# Editing a nanobody against a bacterial DUF5615 protein

Our target is a bacterial DUF5615 domain-containing protein, or possibly one domain of it: MRILTNENIPTAAVEALRSAGHDVVAVGAVARGSSDKMVLQLAVQENRLLLTFDKDFGELAFGDLHATAGVILLRISARSPSAVADMVVRAIARRDDWGGHFSVIDDTQTRMTALPKRG

Our starting binder is a nanobody of 118 residues: QVQLVESGGGLVQAGGSLRLSCAASRSGVTFLIMGWYRQAPGKQRELVADILNTGNPSYADSVKGRFTIARDNAKNTAYLQMNSLKPEDTAVYYCNALYLYEPGKELWGQGTQVTVSS

In silico complex, binder last:
Amino acid sequence: MRILTNENIPTAAVEALRSAGHDVVAVGAVARGSSDKMVLQLAVQENRLLLTFDKDFGELAFGDLHATAGVILLRISARSPSAVADMVVRAIARRDDWGGHFSVIDDTQTRMTALPKRG
Amino acid sequence: QVQLVESGGGLVQAGGSLRLSCAASRSGVTFLIMGWYRQAPGKQRELVADILNTGNPSYADSVKGRFTIARDNAKNTAYLQMNSLKPEDTAVYYCNALYLYEPGKELWGQGTQVTVSS
Repeated sequence: MRILTNENIPTAAVEALRSAGHDVVAVGAVARGSSDKMVLQLAVQENRLLLTFDKDFGELAFGDLHATAGVILLRISARSPSAVADMVVRAIARRDDWGGHFSVIDDTQTRMTALPKRG
Repeated sequence: QVQLVESGGGLVQAGGSLRLSCAASRSGVTFLIMGWYRQAPGKQRELVADILNTGNPSYADSVKGRFTIARDNAKNTAYLQMNSLKPEDTAVYYCNALYLYEPGKELWGQGTQVTVSS
């Protein structure tokens, strides 16, 4: 999968996703300090699934920006980089339908909401 | 064409042990995750344990400290050591594997019965 990780995603999670065969770009490595809107625009332009802890991407994804590759919001209680890495790798591997959805992953479940398309 | 071949189930007394095995029927496949689910009569299928190709395991709370999962990547085989078995562990155990490069693509074993008598 093609993935863009937002700034707060641990390096261990980025590395674990790459080891699982994903093409991952980390905002912290290429565009540190970018606004949320700029990060979402980059994900859309590059056709990358956006992975983030920041709930504000919900408003952006449902607004004017068409996040066609999808957005995943992590709402997990894991506190260590390795625990985040393990959880993320497992969760992403279970599905192939992340595209076109705003998805929330918490400690117990994944909830997926289809993103609107412009008419 | 690829199948998961399961073995190691059966009948055991409470407090006993069993070791389940699950192997790919062919070489040349690579799995990111291998693991077991179980389903008791009238209950939902539940995750028991799984293990990443890196060797990092995860366990359901109900089996932590009693069950140990391991894998041999060279043989495409996973093992579930089940110790201190209880009657409530009685279920059909299904092996599951997820492909490394194909998210959502998975295989299921046919299941093996584990019965724990009191």

The target's site combines S19, A20, D86, V89, R90, I92, A93 and R94 in helices with M1, G21, H22, R95 and D96 in loops. Numbering runs sequentially along each chain, without an antibody scheme.

Every structure and outcome here comes from computation, not experiment. Each design edits the best binder so far, which we call the reference.

## D50N/L98Y/P103V

We begin with three edits. In CDR2, D50 forms salt bridges with target R90 and R94. In CDR3, L98 rests against target A93 and R94, while P103 skims the surface nearby.

The predicted grip loosens sharply, and no reliable pose emerges. Neutralizing D50 may be costly, but we cannot separate the edits.

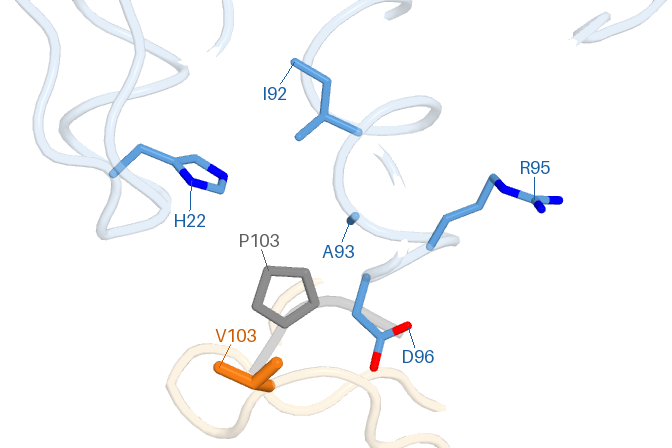
P103V overlaid on the earlier pose near target H22, I92, A93, R95 and D96, with the old side chain gray, the new orange and target residues blue. Only one of the repeated predictions is pictured each time, with dashes for its possible hydrogen bonds; the text follows the consensus of the predictions, so the two can differ.

## N56S

N56, in CDR2, lies against target D86 and hydrogen-bonds to it, with a backbone hydrogen bond to target R90.

This variant is predicted to outperform the reference and replaces it. Serine keeps both bonds while shedding the packing against D86, so a smaller polar group may fit more comfortably.

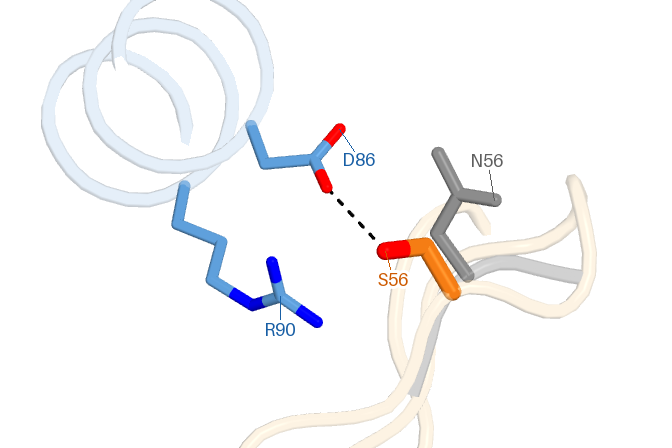
N56S beside target D86 and R90.

## I51F

I51, also in CDR2, only grazes target R90.

I51F is likely a major setback. Phenylalanine makes no lasting target contact, so the interface offers little explanation. This position usually faces into a nanobody, where a ring could disturb the loop's support.

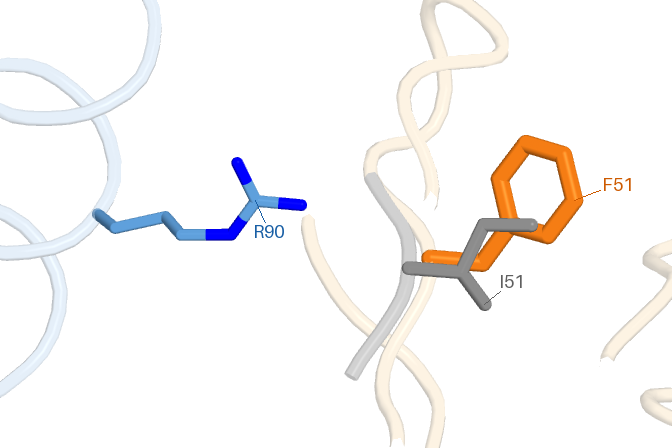
I51F near target R90.

## L32R

In CDR1, L32 covers a nonpolar patch formed by target A20 and V89.

With arginine here, the modelled grip is much weaker. The pose shifts as R32 bridges to target D96 and bonds to the backbone of A93 and R95. Binder I33 loses target R90, and binder N96 loses target R94. The new polar contacts apparently cannot repay what is displaced.

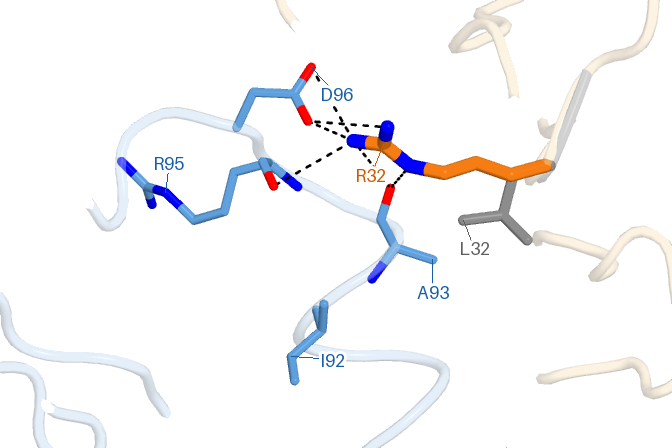
L32R with target I92, A93, R95 and D96, the old binder overlaid on the new pose.

## S58L

S58, in CDR2, makes only glancing contact with target R90.

This design does better in the prediction and becomes the reference. Leucine now leans on R90. Arginine has a hydrocarbon stem beneath its charged tip, and covering it plausibly helps.

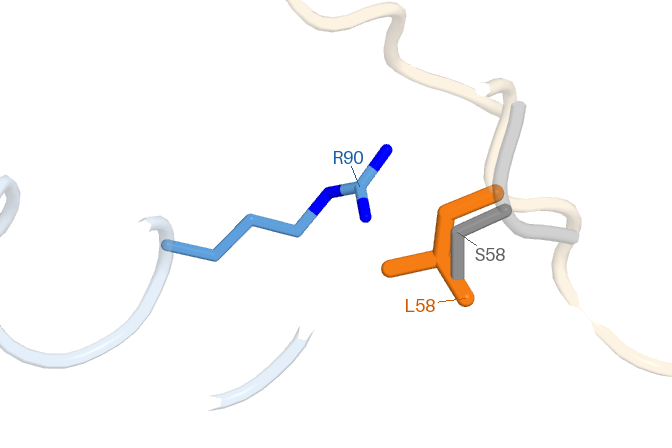
S58L beside target R90.

## L32I/S56F/L58Y

Here L32 covers target A20 and V89, S56 bonds to target D86 and R90, and L58 leans on R90.

The combination is likely a large step backward, and it cannot be placed with confidence. Two aromatic rings might crowd CDR2, and phenylalanine lacks serine's hydroxyl, but no edit is isolated.

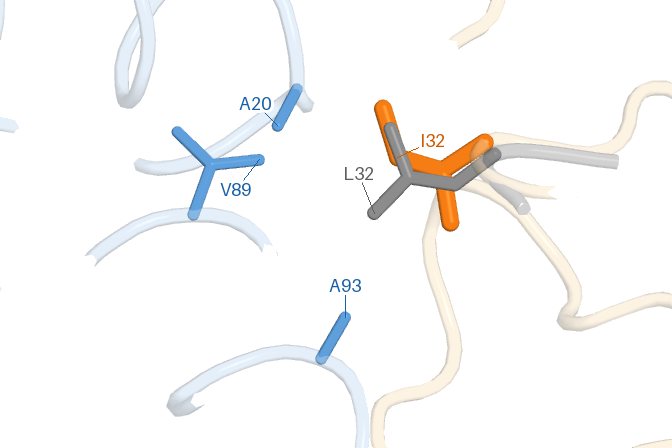
L32I near target A20, V89 and A93.

## D50W/L52E/L100A

D50 pairs with target R90 and R94, its CDR2 neighbor L52 lies against target D86 and R90, and CDR3's L100 touches target A20.

Together, these edits greatly weaken the predicted hold and leave the pose uncertain. Removing the acid at 50 and placing one near target D86 are both plausible culprits.

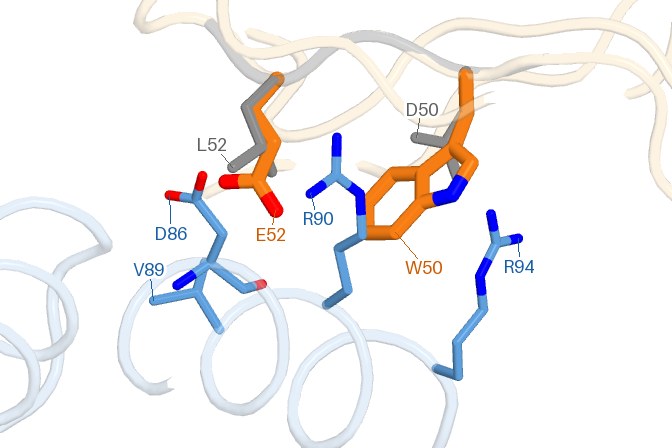
L52E and D50W overlaid on the earlier pose near target D86, V89, R90 and R94.

## G28N/T30R/L100Q

G28 and T30, in CDR1, have no steady target partner, while L100 rests on target A20.

The variant is predicted to perform on par with the reference, which stays. N28 and R30 remain unengaged, and Q100 bonds to the backbone of target S19, perhaps an even trade for the lost packing.

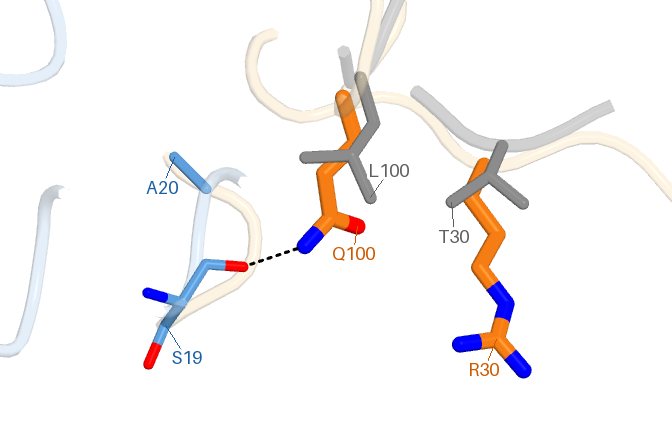
L100Q and T30R, with target S19 and A20.

## L52M

Now we change L52 alone, where it sits against target D86 and R90.

L52M is likely a setback. Methionine keeps R90 but exchanges D86 for target V89. Both side chains are nonpolar, so leucine's branched, less flexible shape may be what matters.

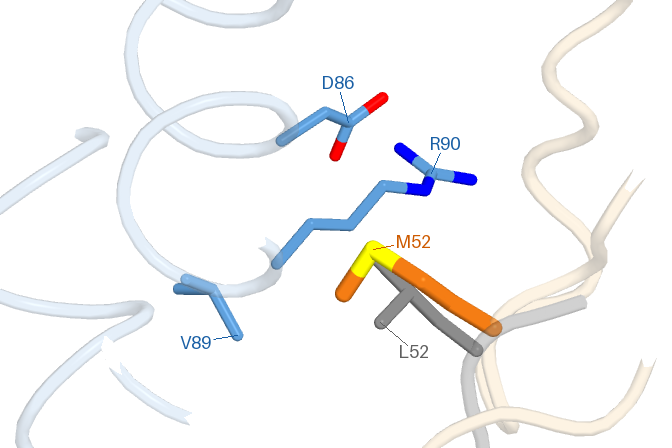
L52M among target D86, V89 and R90.

## L98V/Y101N/E102R

In CDR3, L98 contacts target A93 and R94, Y101 lies over target A20 and G21, and E102 has no steady partner.

The predicted grip tightens, and we carry all three edits forward. V98 keeps leucine's partners, and R102 stays unengaged. N101 makes a backbone-to-backbone hydrogen bond with target A20 and also bonds to the backbone of G21. Those bonds could secure the loop, though the edits share the credit.

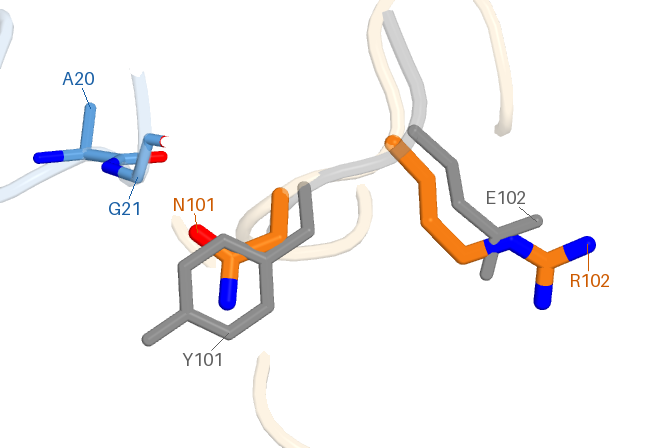
Y101N and E102R, with target A20 and G21.

## I33Y

I33, in CDR1, nestles against target R90.

Tyrosine is predicted to perform far worse than the reference. It touches R90 and hydrogen-bonds to target R94, but binder D50 and V98 both lose R94. The ring seems to win its new contact at the expense of more valuable ones.

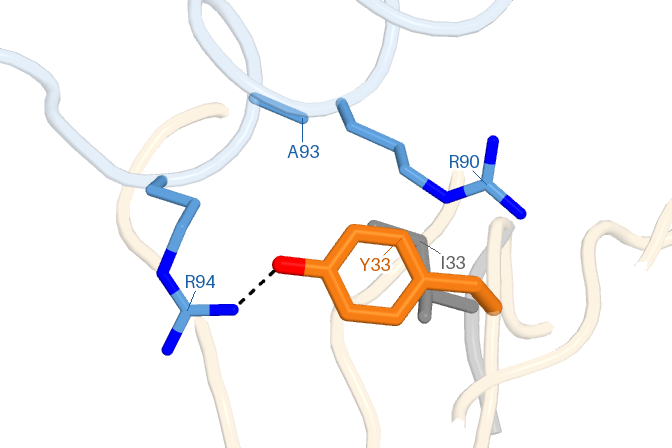
I33Y among target R90, A93 and R94.

## P103K

In the current reference, CDR3's P103 rests on target M1.

P103K is likely a loss. Lysine merely brushes target M1 and D96. Although framework Y37 gains contact with target R94, binder G104 loses its backbone bond to target A93. Proline's rigidity may have been positioning that neighbor.

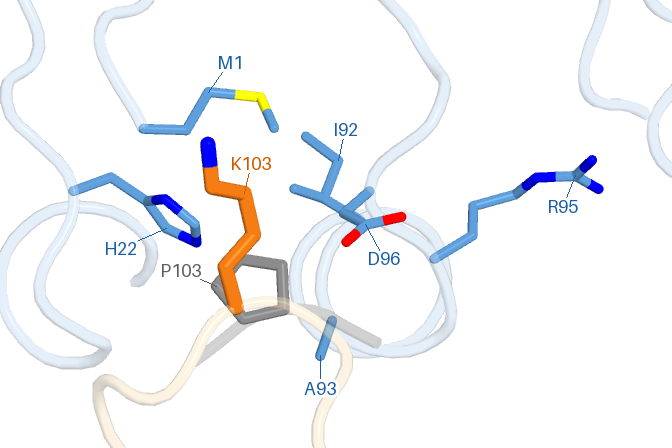
P103K near target M1, H22, I92, A93, R95 and D96.

## G104D

G104 itself supplies that backbone-to-backbone hydrogen bond with target A93.

Aspartate loosens the modelled grip. The bond disappears, and the acid sits against the like charge of target D96. Binder P103 moves from target M1 to H22 and A93, while V98 loses target A93 and R94. Repulsion may contribute, but so may the rearranged loop.

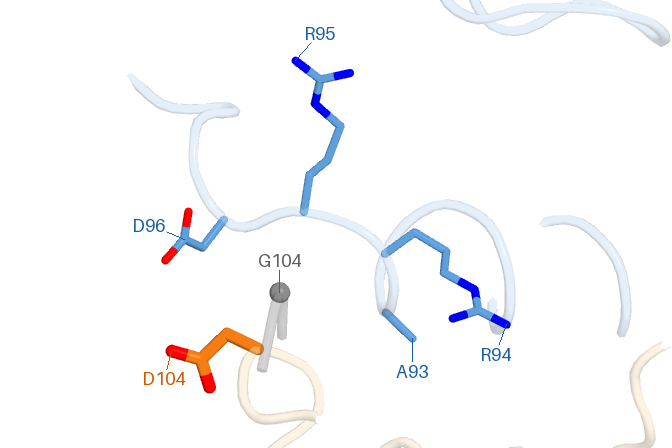
G104D beside target A93, R94, R95 and D96.

## V98G

V98 fits against target A93 and R94.

The glycine variant falls short of the reference in the prediction. With no side chain, it loses both contacts, suggesting that this spot needs some nonpolar bulk.

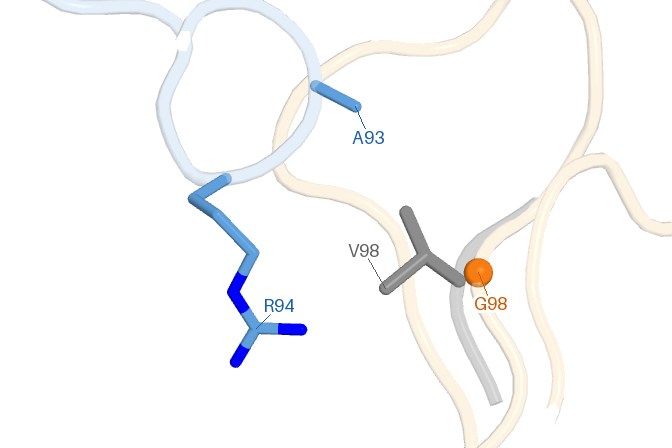
V98G near target A93 and R94.

## I51M/S56K/N96S

I51 grazes target R90, S56 bonds to target D86 and R90, and the binder's N96, in CDR3, hydrogen-bonds to target R94.

This trio is likely a severe setback. M51 still only grazes R90, and K56 gains a salt bridge with D86, but S96 loses its target contact. That lost bond may matter, though the other edits could also be responsible.

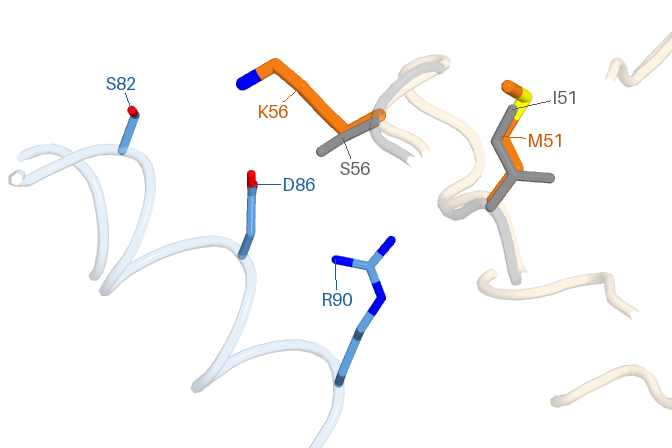
S56K and I51M, with target S82, D86 and R90.

## L100Y

We return to L100 and its contact with target A20.

Tyrosine leaves the predicted grip about as it was, so we keep leucine. The ring spreads over target S19, A20 and G21 and bonds to the backbone of S19 and G21, while binder N101 loses its bond to G21. Gains and losses may cancel at this apparently tolerant position.

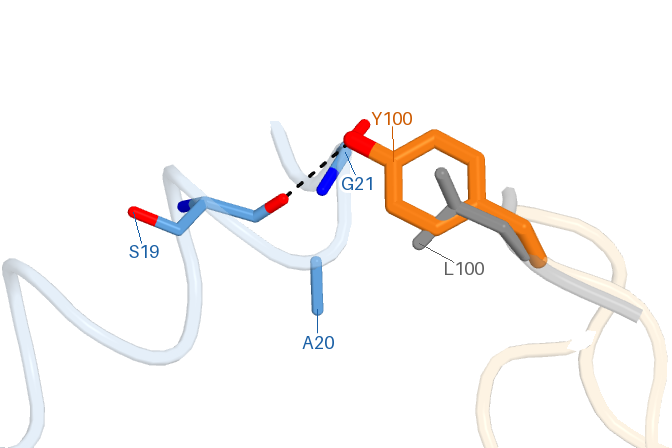
L100Y over target S19, A20 and G21.

## I33R

Next we revisit I33, which lies against target R90.

Arginine is predicted to fare far worse than the reference, with no dependable pose. Its charge may clash with target R90 and R94, but tyrosine's result suggests that size is also a problem here.

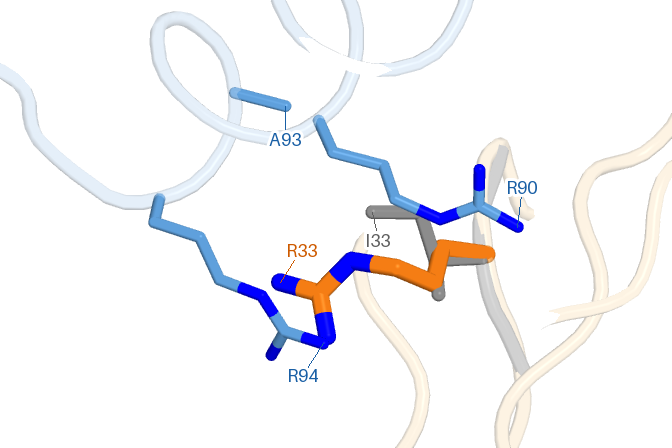
I33R overlaid on the earlier pose near target R90, A93 and R94.

## G104K

G104, bonded through its backbone to target A93, now becomes lysine.

G104K is likely a step down. It keeps that bond, touches target R95 and forms a salt bridge with target D96. Yet, as with aspartate, binder V98 loses target A93 and R94, and binder P103 loses target M1. Since either charge hurts, the loop probably depends on glycine's small size or backbone freedom.

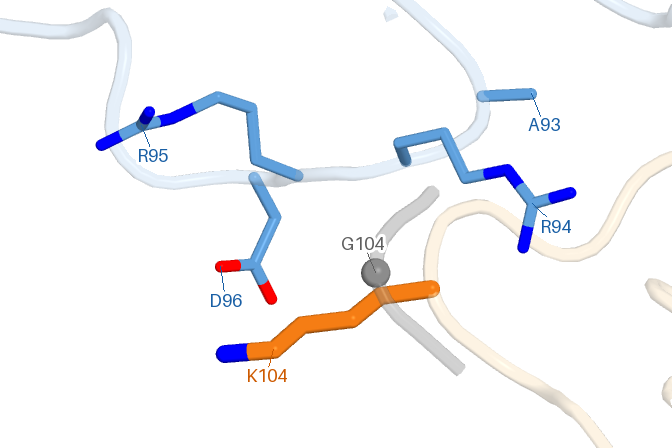
G104K beside target A93, R94, R95 and D96.

## D50E

D50 bridges target R90 and R94.

Lengthening the acid leaves the modelled hold essentially unchanged, and aspartate stays. Glutamate preserves both salt bridges, although binder I33 loses target R90 and L52 loses target D86. Charge seems to count for more than exact length.

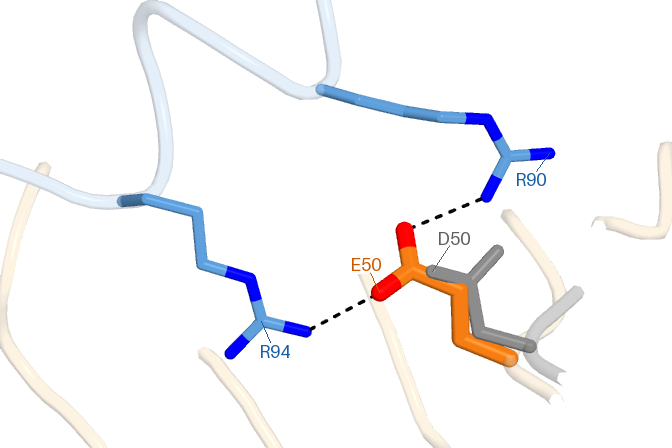
D50E with target R90 and R94.

## The best design and what this target wants

The best design carries N56S/S58L/L98V/Y101N/E102R: QVQLVESGGGLVQAGGSLRLSCAASRSGVTFLIMGWYRQAPGKQRELVADILNTGSPLYADSVKGRFTIARDNAKNTAYLQMNSLKPEDTAVYYCNAVYLNRPGKELWGQGTQVTVSS

It is predicted to bind far better than the start, with a confidently modelled interface.

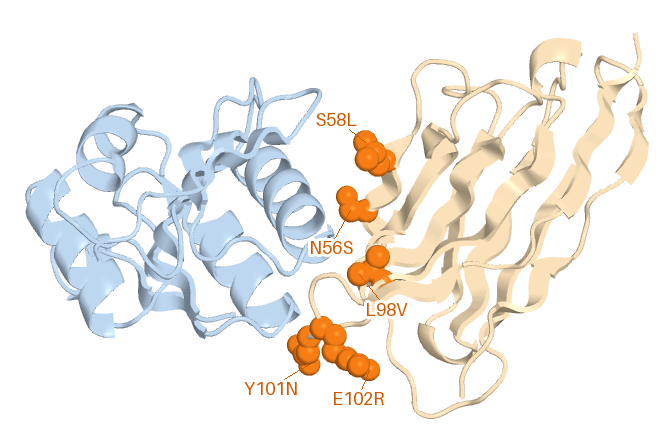
The final complex, with the target pale blue, the binder pale orange and side chains that differ from the start as orange spheres.

The predictions favor a binder built around target R90 and R94. An acid at binder position 50 pairs with both, while I33, L52 and L58 provide aliphatic cover for R90. Binder Y37 and N96 hydrogen-bond to R94, and E106 adds a salt bridge.

Around that center, they favor leucine at 32 for target A20 and V89, a small polar residue at 56 for target D86, and a modest nonpolar one at 98 for target A93 and R94. In CDR3, N101 and G104 hold the target's backbone, with P103 probably setting the loop's shape. Position 100 is more forgiving.

They argue against arginine at 32, long or bulky side chains at 33, phenylalanine at 51, methionine at 52, glycine at 98, and replacing P103 or G104 with charged residues. On this target, a new salt bridge or hydrogen bond is not expected to help when it displaces contacts the binder already has.